Researcher: The target is a cupin type-2 domain-containing protein from an unclassified Desulfobacteraceae bacterium, and the binder is a nanobody. Residues are counted straight along each chain.

Target sequence: MEKISISENFRTFDKYWQSKVVSRLNNQSVKLVKLRGEFDWHHHQSEDELYLVLKGKLTLRFRNKTIELNEGEFSVISKGTEHQIIASDEVQLMGIEPQSTLNSTAEESKPDPAASTAAKGGK

Starting nanobody: QVQLQESGGGLVQAGGSLRLSCAASGSLSSFLILGWYRQAPGKQRELVAVIARKNTEYADSVKGRFTISRDNAKNTVYLQMDSLRPEDTAVYYCNAAESILQTPPYWGQGTQVTVSS

Structure prediction before any mutation:
């Protein structure tokens, strides 16, 4: 059991729109991501997602309303719900979603210990 | 269900260029996030480039040399690689996700890029 520091984990980020798994519970992944910009209308066909704002302001547009999430606020976006995501400035987000993605083995692969002994570039 | 297939890899001399293609079996327009990753021998897979509609991000080691783009009409995402270096040698994978939070569930099988000095 390890304590997870959100602020320390965000210091390791160098790119937007790349989520980092920081913990798992049951069949859910807890992820951190930095967002900036506008993301076109889309929906998630297989899973609900929780979006918790840790820093900044996130705007969620739905077909019939707009929600603004400030620091410490969250929303659960149901599968199949069309939405647009807008981050006019940097937003630091924690997300929760199921682990049951079809092809996530590349990001969850362990380092190759035999090949990396002499040229280790692990994280 | 979507399948991704990379092509365009090969052997090229340092300073040369390659364009990788990733063809999708389904509509590429249904994906919010498309990306290219690479894995060199003995290293972990790393992000190379990602595109969310018109917004792009690059690994620092390739910024200014690589360009990611998408063509929804052809259901294809591209990685233009210029000024190639031996350290760019790796298997390159494309991937796709429906949301920003989603660990990309769709990955190609990879294409080898080898840059000789």
């Amino acid at each position: 059991m390890e304590k997870i520091s959100i602020s320390e984990n965000f210091r390791t980020f160098d790119k937007y729109w790349q989520s980092k798994v920081v913990s798992r519970l049951n069949n859910q992944s807890v992820k951190l991501v930095k967002l900036r910009g506008e993301f076109d209308w889309h929906h998630h066909q297989s899973e609900d997602e929780l979006y918790l704002v840790l820093k900044g302001k996130l705007t969620l547009r739905f077909r019939n309303k707009t929600i603004e999430l400030n620091e410490g606020e969250f929303s659960v976006i149901s599968k199949g719900t069309e939405h647009q995501i807008i981050a006019s400035d940097e937003v630091q987000l924690m997300g929760i979603e199921p682990q049951s993605t079809l092809n996530s083995t590349a990001e969850e692969s362990k380092p190759d210990p035999a090949a990396s002994t002499a040229a280790k570039g692990g994280k | 269900q979507v399948q991704l297939q990379e092509s365009g890899g090969g052997l090229v001399q340092a300073g040369g260029s390659l364009r990788l293609s990733c063809a999708a079996s389904g509509s590429l327009s249904s994906f919010l996030i498309l990306g290219w990753y690479r894995q060199a021998p003995g290293k972990q897979r790393e992000l190379v480039a990602v595109i969310a509609r018109k917004n792009t991000e690059y690994a620092d080691s390739v910024k200014g040399r690589f360009t990611i783009s998408r063509d929804n009409a052809k259901n294809t995402v591209y990685l233009q690689m210029d000024s190639l270096r031996p350290e760019d040698t790796a298997v390159y994978y494309c991937n796709a996700a429906e949301s920003i939070l989603q660990t990309p569930p769709y990955w190609g099988q990879g294409t080898q890029v080898t840059v000789s000095s």

Every structure and every binding effect discussed here is calculated, not measured. The first trial changes one residue in CDR3: Ser99 to Arg. What does it do?

Modeller: Predicted binding is stronger, so Arg99 is carried forward. In the starting design, the binder's Ser99 touches the target's His44 and hydrogen-bonds to its Glu49. Arg99 keeps the His44 contact, adds one to Glu47, and forms salt bridges with three target acids: Glu47, Glu49 and Glu97. The modelled pose also shifts, and the binder's Thr103 loses its hydrogen bond to the target's Lys31. The likely reason for the gain is charge: a long, positive side chain suits an acidic patch better than a small, neutral one.

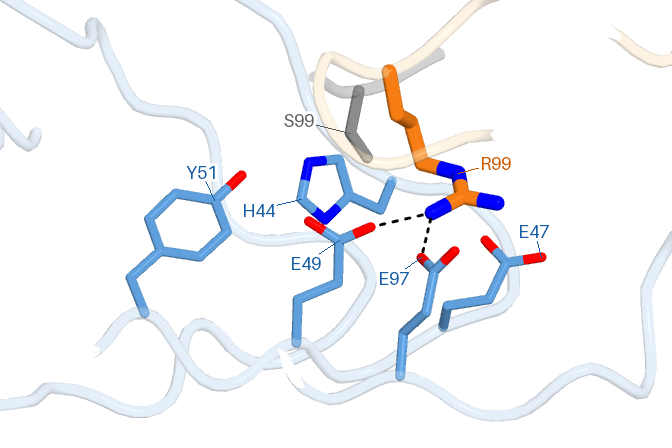
Ser99 to Arg in close-up, with the old side chain in gray, the new one in orange, and target residues His44, Glu47, Glu49, Tyr51 and Glu97 in blue. These views use one predicted model apiece and draw its polar contacts as dashes; the discussion ignores those that don't recur across predictions.

Researcher: Next, with Arg99 in place, comes Gln102 to Glu, also in CDR3. Does adding a negative charge there matter?

Modeller: Predicted affinity is about the same, and the running best keeps Gln102. That residue has only slight contact with the target's Ser19, Lys31 and Glu97. Glu102 is placed much the same way, with Ser100 added, although the pose shifts. The new charge has both a positive and a negative target residue nearby, so attraction and repulsion may roughly cancel.

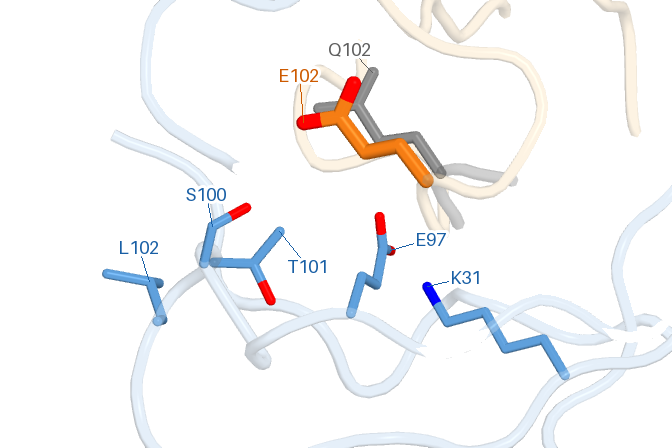
Gln102 to Glu in close-up, with target residues Lys31, Glu97, Ser100, Thr101 and Leu102.

Researcher: The third trial moves to CDR2, with Asn55 to Asp. The two side chains are nearly the same size. Is that enough to change anything?

Modeller: It is expected to help, and Asp55 joins the running best. Asn55 only grazes the target around Trp17, Arg36, Gly37 and Glu38. Asp55 rests firmly against Trp17 and forms a salt bridge with Arg36. The pose shifts again, and the neighbouring Arg53 of the binder gains a salt bridge with the target's Glu38. Since size hardly changes, the negative charge facing Arg36 is the probable cause.

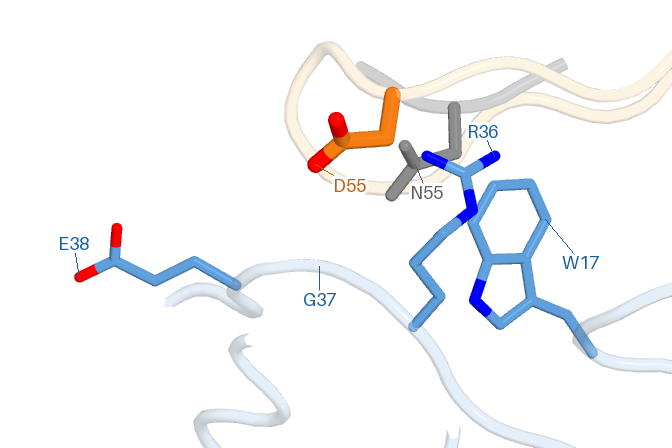
Asn55 to Asp in close-up, with target residues Trp17, Arg36, Gly37 and Glu38.

Researcher: Now CDR1. The mutation is Ile33 to Leu, which swaps one greasy side chain for another with the same number of atoms. What is the prediction?

Modeller: Predicted affinity is higher, and Leu33 is kept. Both side chains lie against the target's Trp17, so the direct contact looks unchanged. Elsewhere, the binder's Glu57 regains a contact with the target's Tyr16 that had been lost when Asp55 came in. The contacts alone don't explain the gain. A slightly better fit of the differently branched Leu is possible, but that is only a guess.

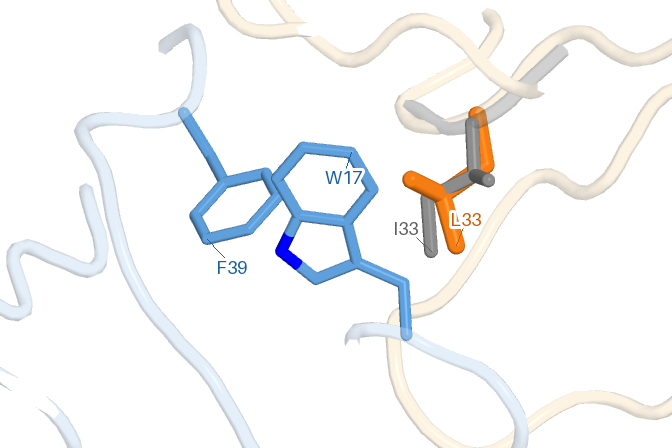
Ile33 to Leu in close-up, with target residues Trp17 and Phe39.

Researcher: The running best now carries Arg99, Asp55 and Leu33. Ala52 to Val, in CDR2, adds a little hydrophobic bulk. Does it pay?

Modeller: There is no real change in predicted binding, so Ala52 stays. Both Ala52 and Val52 touch the target's Trp17 and Phe39. Around them, the binder's Leu32 gains a contact with Asp40, while Arg53 loses one with Phe39 and Glu57 loses one with Tyr16. The extra bulk reaches no new target residue, which may be why it earns nothing.

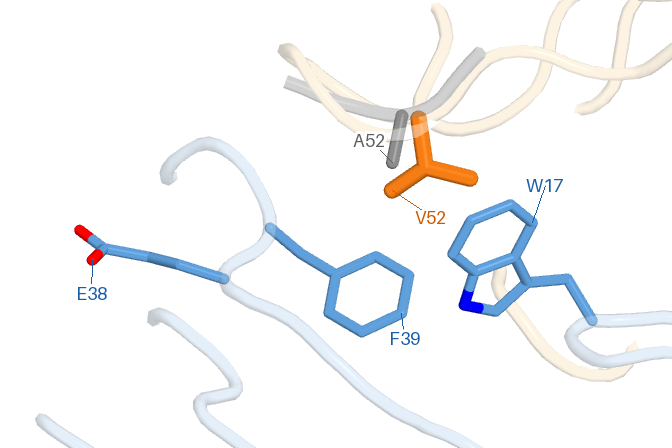
Ala52 to Val in close-up, with target residues Trp17, Glu38 and Phe39.

Researcher: Back to position 99 in CDR3. How does Arg99 to His compare with the running best?

Modeller: Predicted binding is much weaker, so Arg99 remains. His99 still touches the target's His44 and hydrogen-bonds to Glu49, but all three salt bridges, to Glu47, Glu49 and Glu97, are gone. The binder's Leu101 also loses its contact with Glu49. His is shorter than Arg and usually carries little positive charge near neutral pH, so it probably answers the acidic cluster poorly.

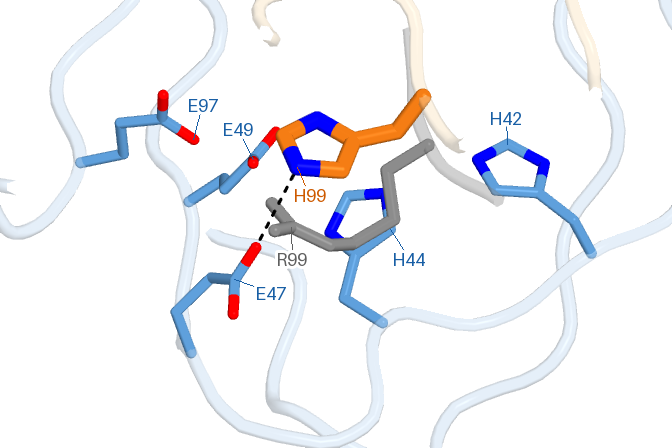
Arg99 to His in close-up, with target residues His42, His44, Glu47, Glu49 and Glu97.

Researcher: Leu101 is two residues further along CDR3. What happens with Leu101 to Phe, a larger hydrophobic side chain?

Modeller: This one is expected to hurt, and Leu101 is retained. Leu101 sits against the target's Lys31, Glu49, Tyr51 and Gly95, while its backbone hydrogen-bonds to Ser19 and Lys31. Phe101 keeps those contacts and adds Val33, Leu93, Met94 and Glu97, plus a backbone hydrogen bond to Glu49. More contact therefore comes with a worse prediction. The contact list doesn't say why, though the ring may be too bulky for this spot.

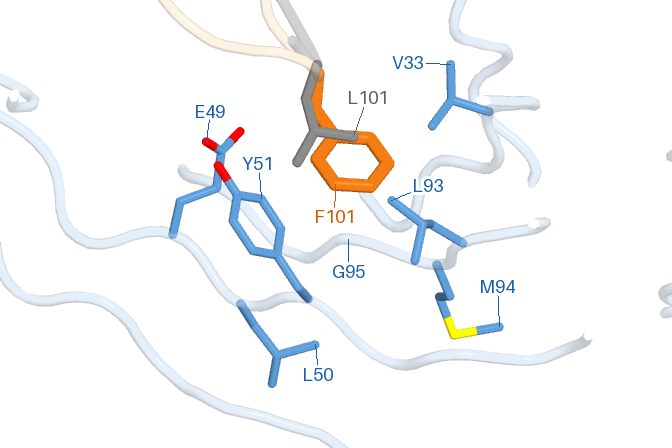
Leu101 to Phe in close-up, with target residues Val33, Glu49, Leu50, Tyr51, Leu93, Met94 and Gly95.

Researcher: Does a polar group on the ring alter the picture? The mutation is Leu101 to Tyr.

Modeller: Predicted affinity is lower here too, and Leu101 stays. Tyr101 touches Val33, Leu93 and Met94 on the target, and its side chain hydrogen-bonds to the backbone of Met94. It no longer touches Glu49, and the binder's Arg99 loses its contact with Glu47, though its salt bridges are not among the losses. The added hydrogen bond doesn't rescue the mutation, which again fits the idea that an aromatic ring is too large here.

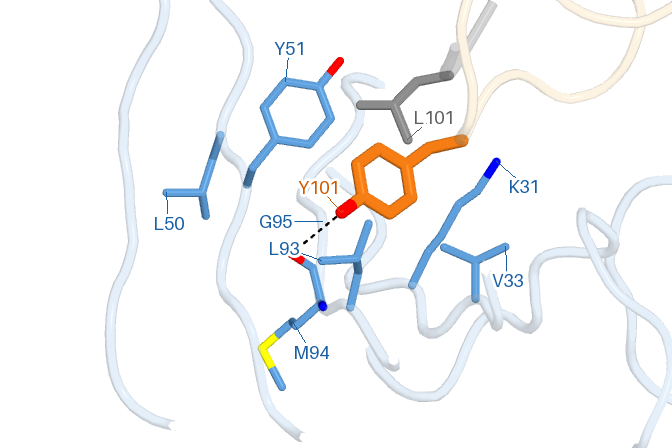
Leu101 to Tyr in close-up, with target residues Lys31, Val33, Leu50, Tyr51, Leu93, Met94 and Gly95.

Researcher: Consider the other side of the interface, in CDR2: Glu57 to Trp. What is the outcome?

Modeller: Predicted binding is weaker, and Glu57 is kept. In the running best, Glu57 touches the target's Lys15, Tyr16 and Trp17, hydrogen-bonds to the backbone of Tyr16, and forms a salt bridge with Arg36. Trp57 keeps only the contacts with Lys15 and Trp17. Nearby, the binder's Asp55 loses its salt bridge with Arg36, and Asp60 loses one with Lys15. Swapping an acid for a large, uncharged ring beside basic target residues is a plausible reason for the loss.

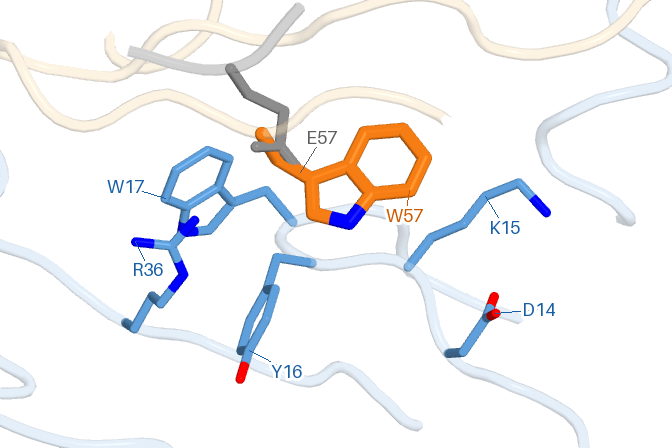
Glu57 to Trp in close-up, with target residues Asp14, Lys15, Tyr16, Trp17 and Arg36.

Researcher: Position 33 in CDR1 again, this time with a small polar residue: Leu33 to Ser. What does that do?

Modeller: It is expected to hurt, so Leu33 remains. Leu33 lies against the target's Trp17, whereas Ser33 keeps no steady contact with the target at all. A short, polar side chain most likely gives up the hydrophobic contact with Trp17 and offers nothing in return.

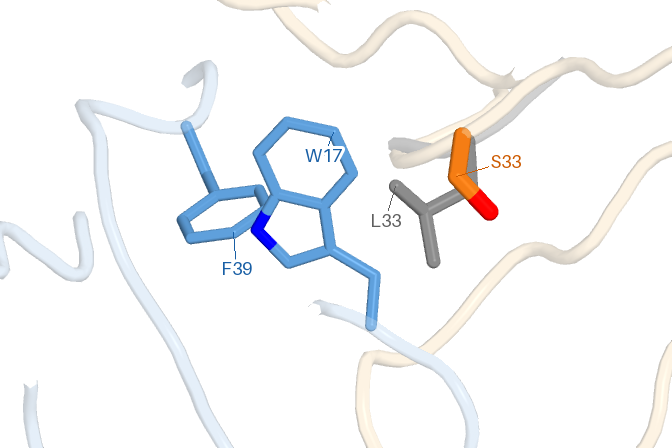
Leu33 to Ser in close-up, with target residues Trp17 and Phe39.

Researcher: Glu57 to Leu also removes the charge at position 57, but with a smaller side chain than Trp. Where does it land?

Modeller: Predicted affinity is lower, and Glu57 is retained once more. Leu57 still touches the target's Tyr16 and Trp17, but the hydrogen bond to the Tyr16 backbone and the salt bridge with Arg36 disappear. The binder's Asp55 loses its own salt bridge with Arg36, and the Tyr58 backbone loses its hydrogen bond to Lys15. Leu33 gains a contact with Phe39, which evidently doesn't make up for this. As with Trp57, the missing acid is the likeliest problem.

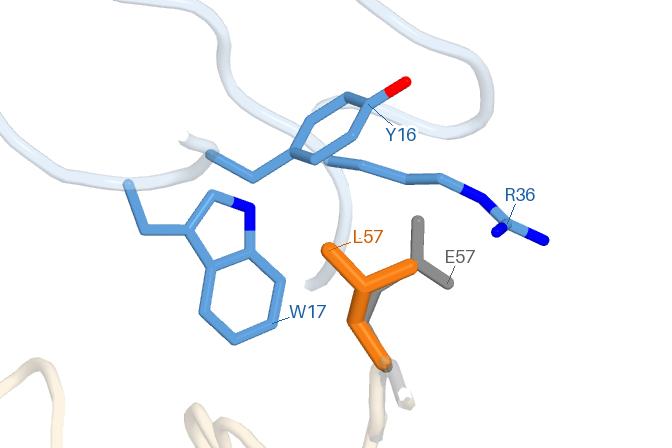
Glu57 to Leu in close-up, with the old binder laid onto the new pose and target residues Tyr16, Trp17 and Arg36.

Researcher: What if position 99 becomes purely hydrophobic? The mutation is Arg99 to Ile.

Modeller: Predicted binding is far weaker, and Arg99 stays in the running best. Ile99 touches the target's His44 and nothing else. Contact with Glu47 and the salt bridges to Glu47, Glu49 and Glu97 all vanish, while the binder's Leu101 picks up a contact with Val33. An uncharged, greasy side chain probably leaves those three acids without a partner.

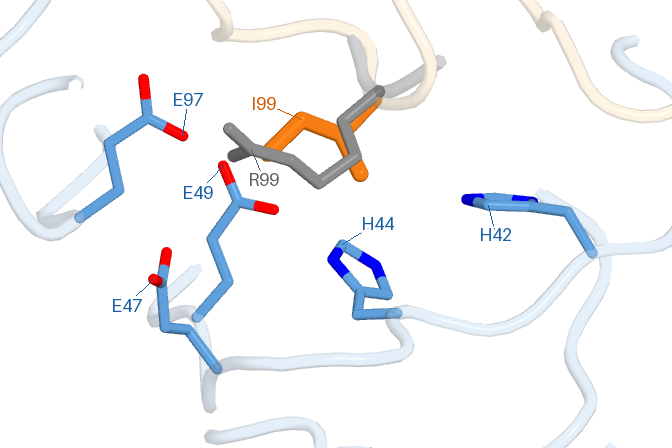
Arg99 to Ile in close-up, with target residues His42, His44, Glu47, Glu49 and Glu97.

Researcher: Position 50 hasn't been touched yet. It is in CDR2, and Val50 to Ile adds one carbon. Is there any effect?

Modeller: Predicted affinity is essentially unchanged, so Val50 is kept. Val50 and Ile50 both rest against the target's Trp17, and no other contact changes. One more carbon on the same kind of side chain seems to make little difference.

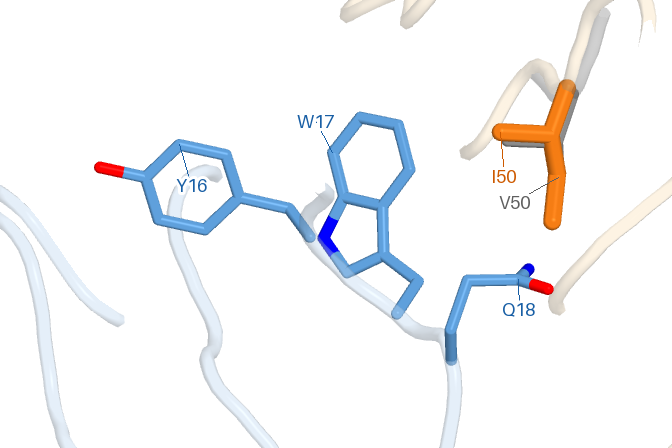
Val50 to Ile in close-up, with target residues Tyr16, Trp17 and Gln18.

Researcher: Asp55 to Tyr puts an aromatic ring near Trp17 and Arg36. How does the prediction respond?

Modeller: It is expected to hurt badly, and Asp55 remains. Tyr55 touches the target's Trp17, Arg36 and Gly37, so it covers more surface than Asp55, but the salt bridge with Arg36 is lost. The binder's Thr56 backbone also gives up its hydrogen bond to Arg36, and Arg53 loses contact with Phe39. Contact with Arg36 is apparently no substitute for the opposite charge.

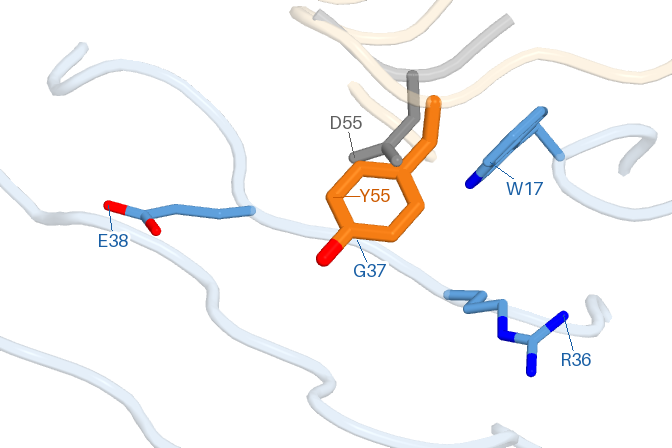
Asp55 to Tyr in close-up, with target residues Trp17, Arg36, Gly37 and Glu38.

Researcher: And Asp55 to Pro, which is compact but rigid?

Modeller: Here too predicted binding is much weaker, and Asp55 is retained. Pro55 touches the target's Trp17 and Gly37 but has no charge to pair with Arg36. The pose shifts, the Thr56 backbone hydrogen bond to Arg36 is lost, and the binder's Glu57 no longer touches Lys15. Loss of the negative charge probably contributes; how much the rigid ring adds can't be separated out.

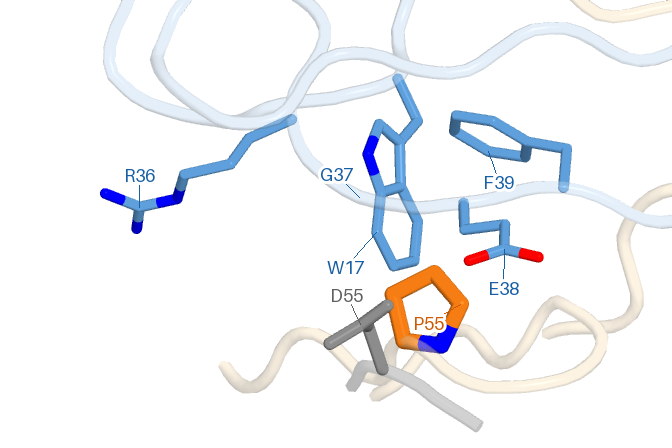
Asp55 to Pro in close-up, with target residues Trp17, Arg36, Gly37, Glu38 and Phe39.

Researcher: Arg99 to Asn gives position 99 a short side chain that can still hydrogen-bond. Is that sufficient?

Modeller: Predicted affinity is lower, so Arg99 holds its place. Asn99 touches the target's His44 and Glu49 and hydrogen-bonds to Glu49, but it makes no salt bridges. The pose shifts, and the binder's Leu101 loses its contact with Glu49. One neutral hydrogen bond seems a poor exchange for charge pairing with three acids.

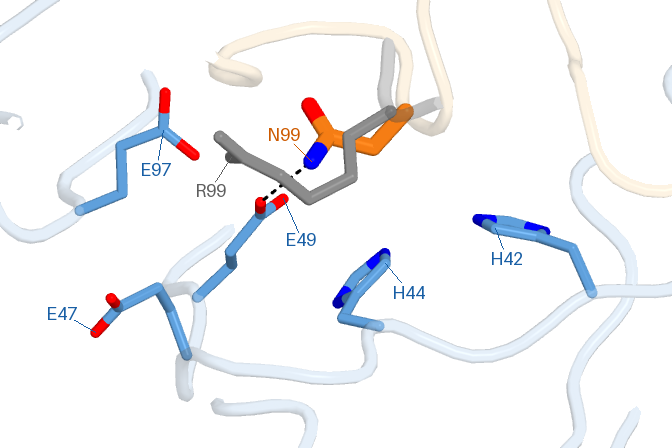
Arg99 to Asn in close-up, with target residues His42, His44, Glu47, Glu49 and Glu97.

Researcher: Return to position 50, now with an aromatic side chain facing Trp17: Val50 to Phe. What is predicted?

Modeller: Predicted binding is weaker, and Val50 stays. Phe50 touches the target's Trp17 and also reaches Gln18, while the binder's Arg53 loses its contact with Phe39. An aromatic partner for Trp17 isn't enough by itself. The bulk of Phe may be the difficulty, though the contacts don't prove it.

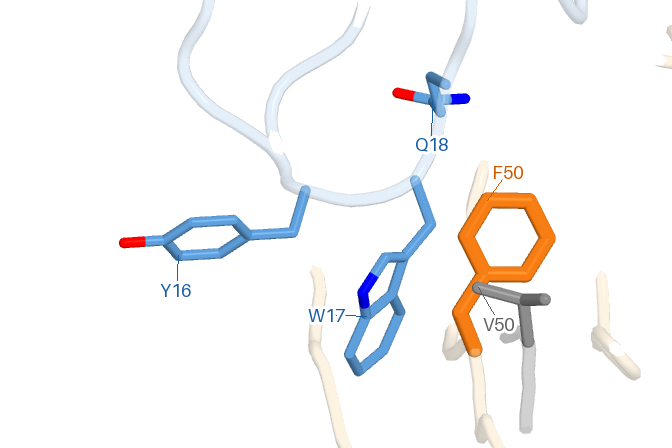
Val50 to Phe in close-up, with target residues Tyr16, Trp17 and Gln18.

Researcher: Val50 to His brings a smaller, polar ring to the same place. How does it do against the running best?

Modeller: It is expected to help, and His50 enters the running best. Like Val50, His50 rests against the target's Trp17. The binder's Leu33 gains a contact with Phe39, but Leu47 loses Gln18, and Glu57 loses both its contact with Trp17 and its salt bridge with Arg36. On contacts alone this is no obvious improvement. A ring that is both polar and smaller than Phe may suit the spot, but the reason remains open.

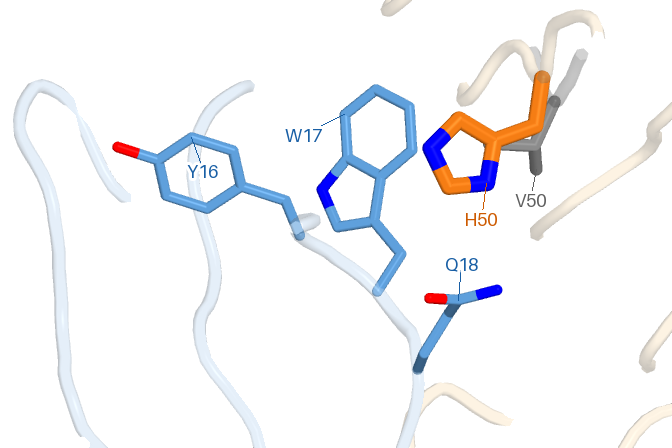
Val50 to His in close-up, with target residues Tyr16, Trp17 and Gln18.

Researcher: Which design is best overall, and what does this target want from a binder?

Modeller: The best design combines Leu33, His50, Asp55 and Arg99, and its predicted binding is far stronger than that of the starting nanobody.

Final nanobody: QVQLQESGGGLVQAGGSLRLSCAASGSLSSFLLLGWYRQAPGKQRELVAHIARKDTEYADSVKGRFTISRDNAKNTVYLQMDSLRPEDTAVYYCNAAERILQTPPYWGQGTQVTVSS

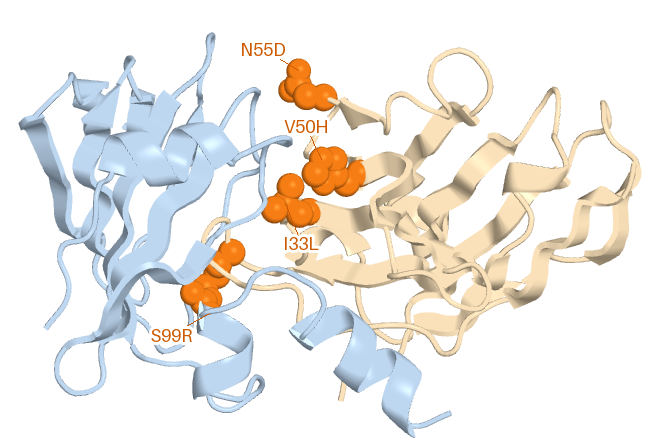
The whole final complex, with the target in pale blue, the binder in pale orange, and the side chains that differ from the start as orange spheres.

Modeller: The predictions favor matching charge first. Position 99 wants a long, positive side chain facing the target's Glu47, Glu49 and Glu97; Ser, His, Ile and Asn all do worse than Arg. Position 55 wants a compact acid for Arg36, where Asn, Tyr and Pro fall short. Position 57 also favors an acid. Its hydrogen bond to the Tyr16 backbone survives in the final design although its salt bridge with Arg36 doesn't, so that salt bridge seems dispensable.

Around Trp17, position 33 favors Leu over Ile and clearly disfavors small, polar Ser. Position 50 accepts Val or Ile equally, prefers His and disfavors Phe, for reasons not yet clear. At position 101, Leu is preferred to Phe or Tyr, even though the rings make more contacts. Positions 52 and 102 tolerate the single change tried at each.

What to avoid, then, is removing charge opposite the target's charged residues, or adding bulk merely to gain contacts.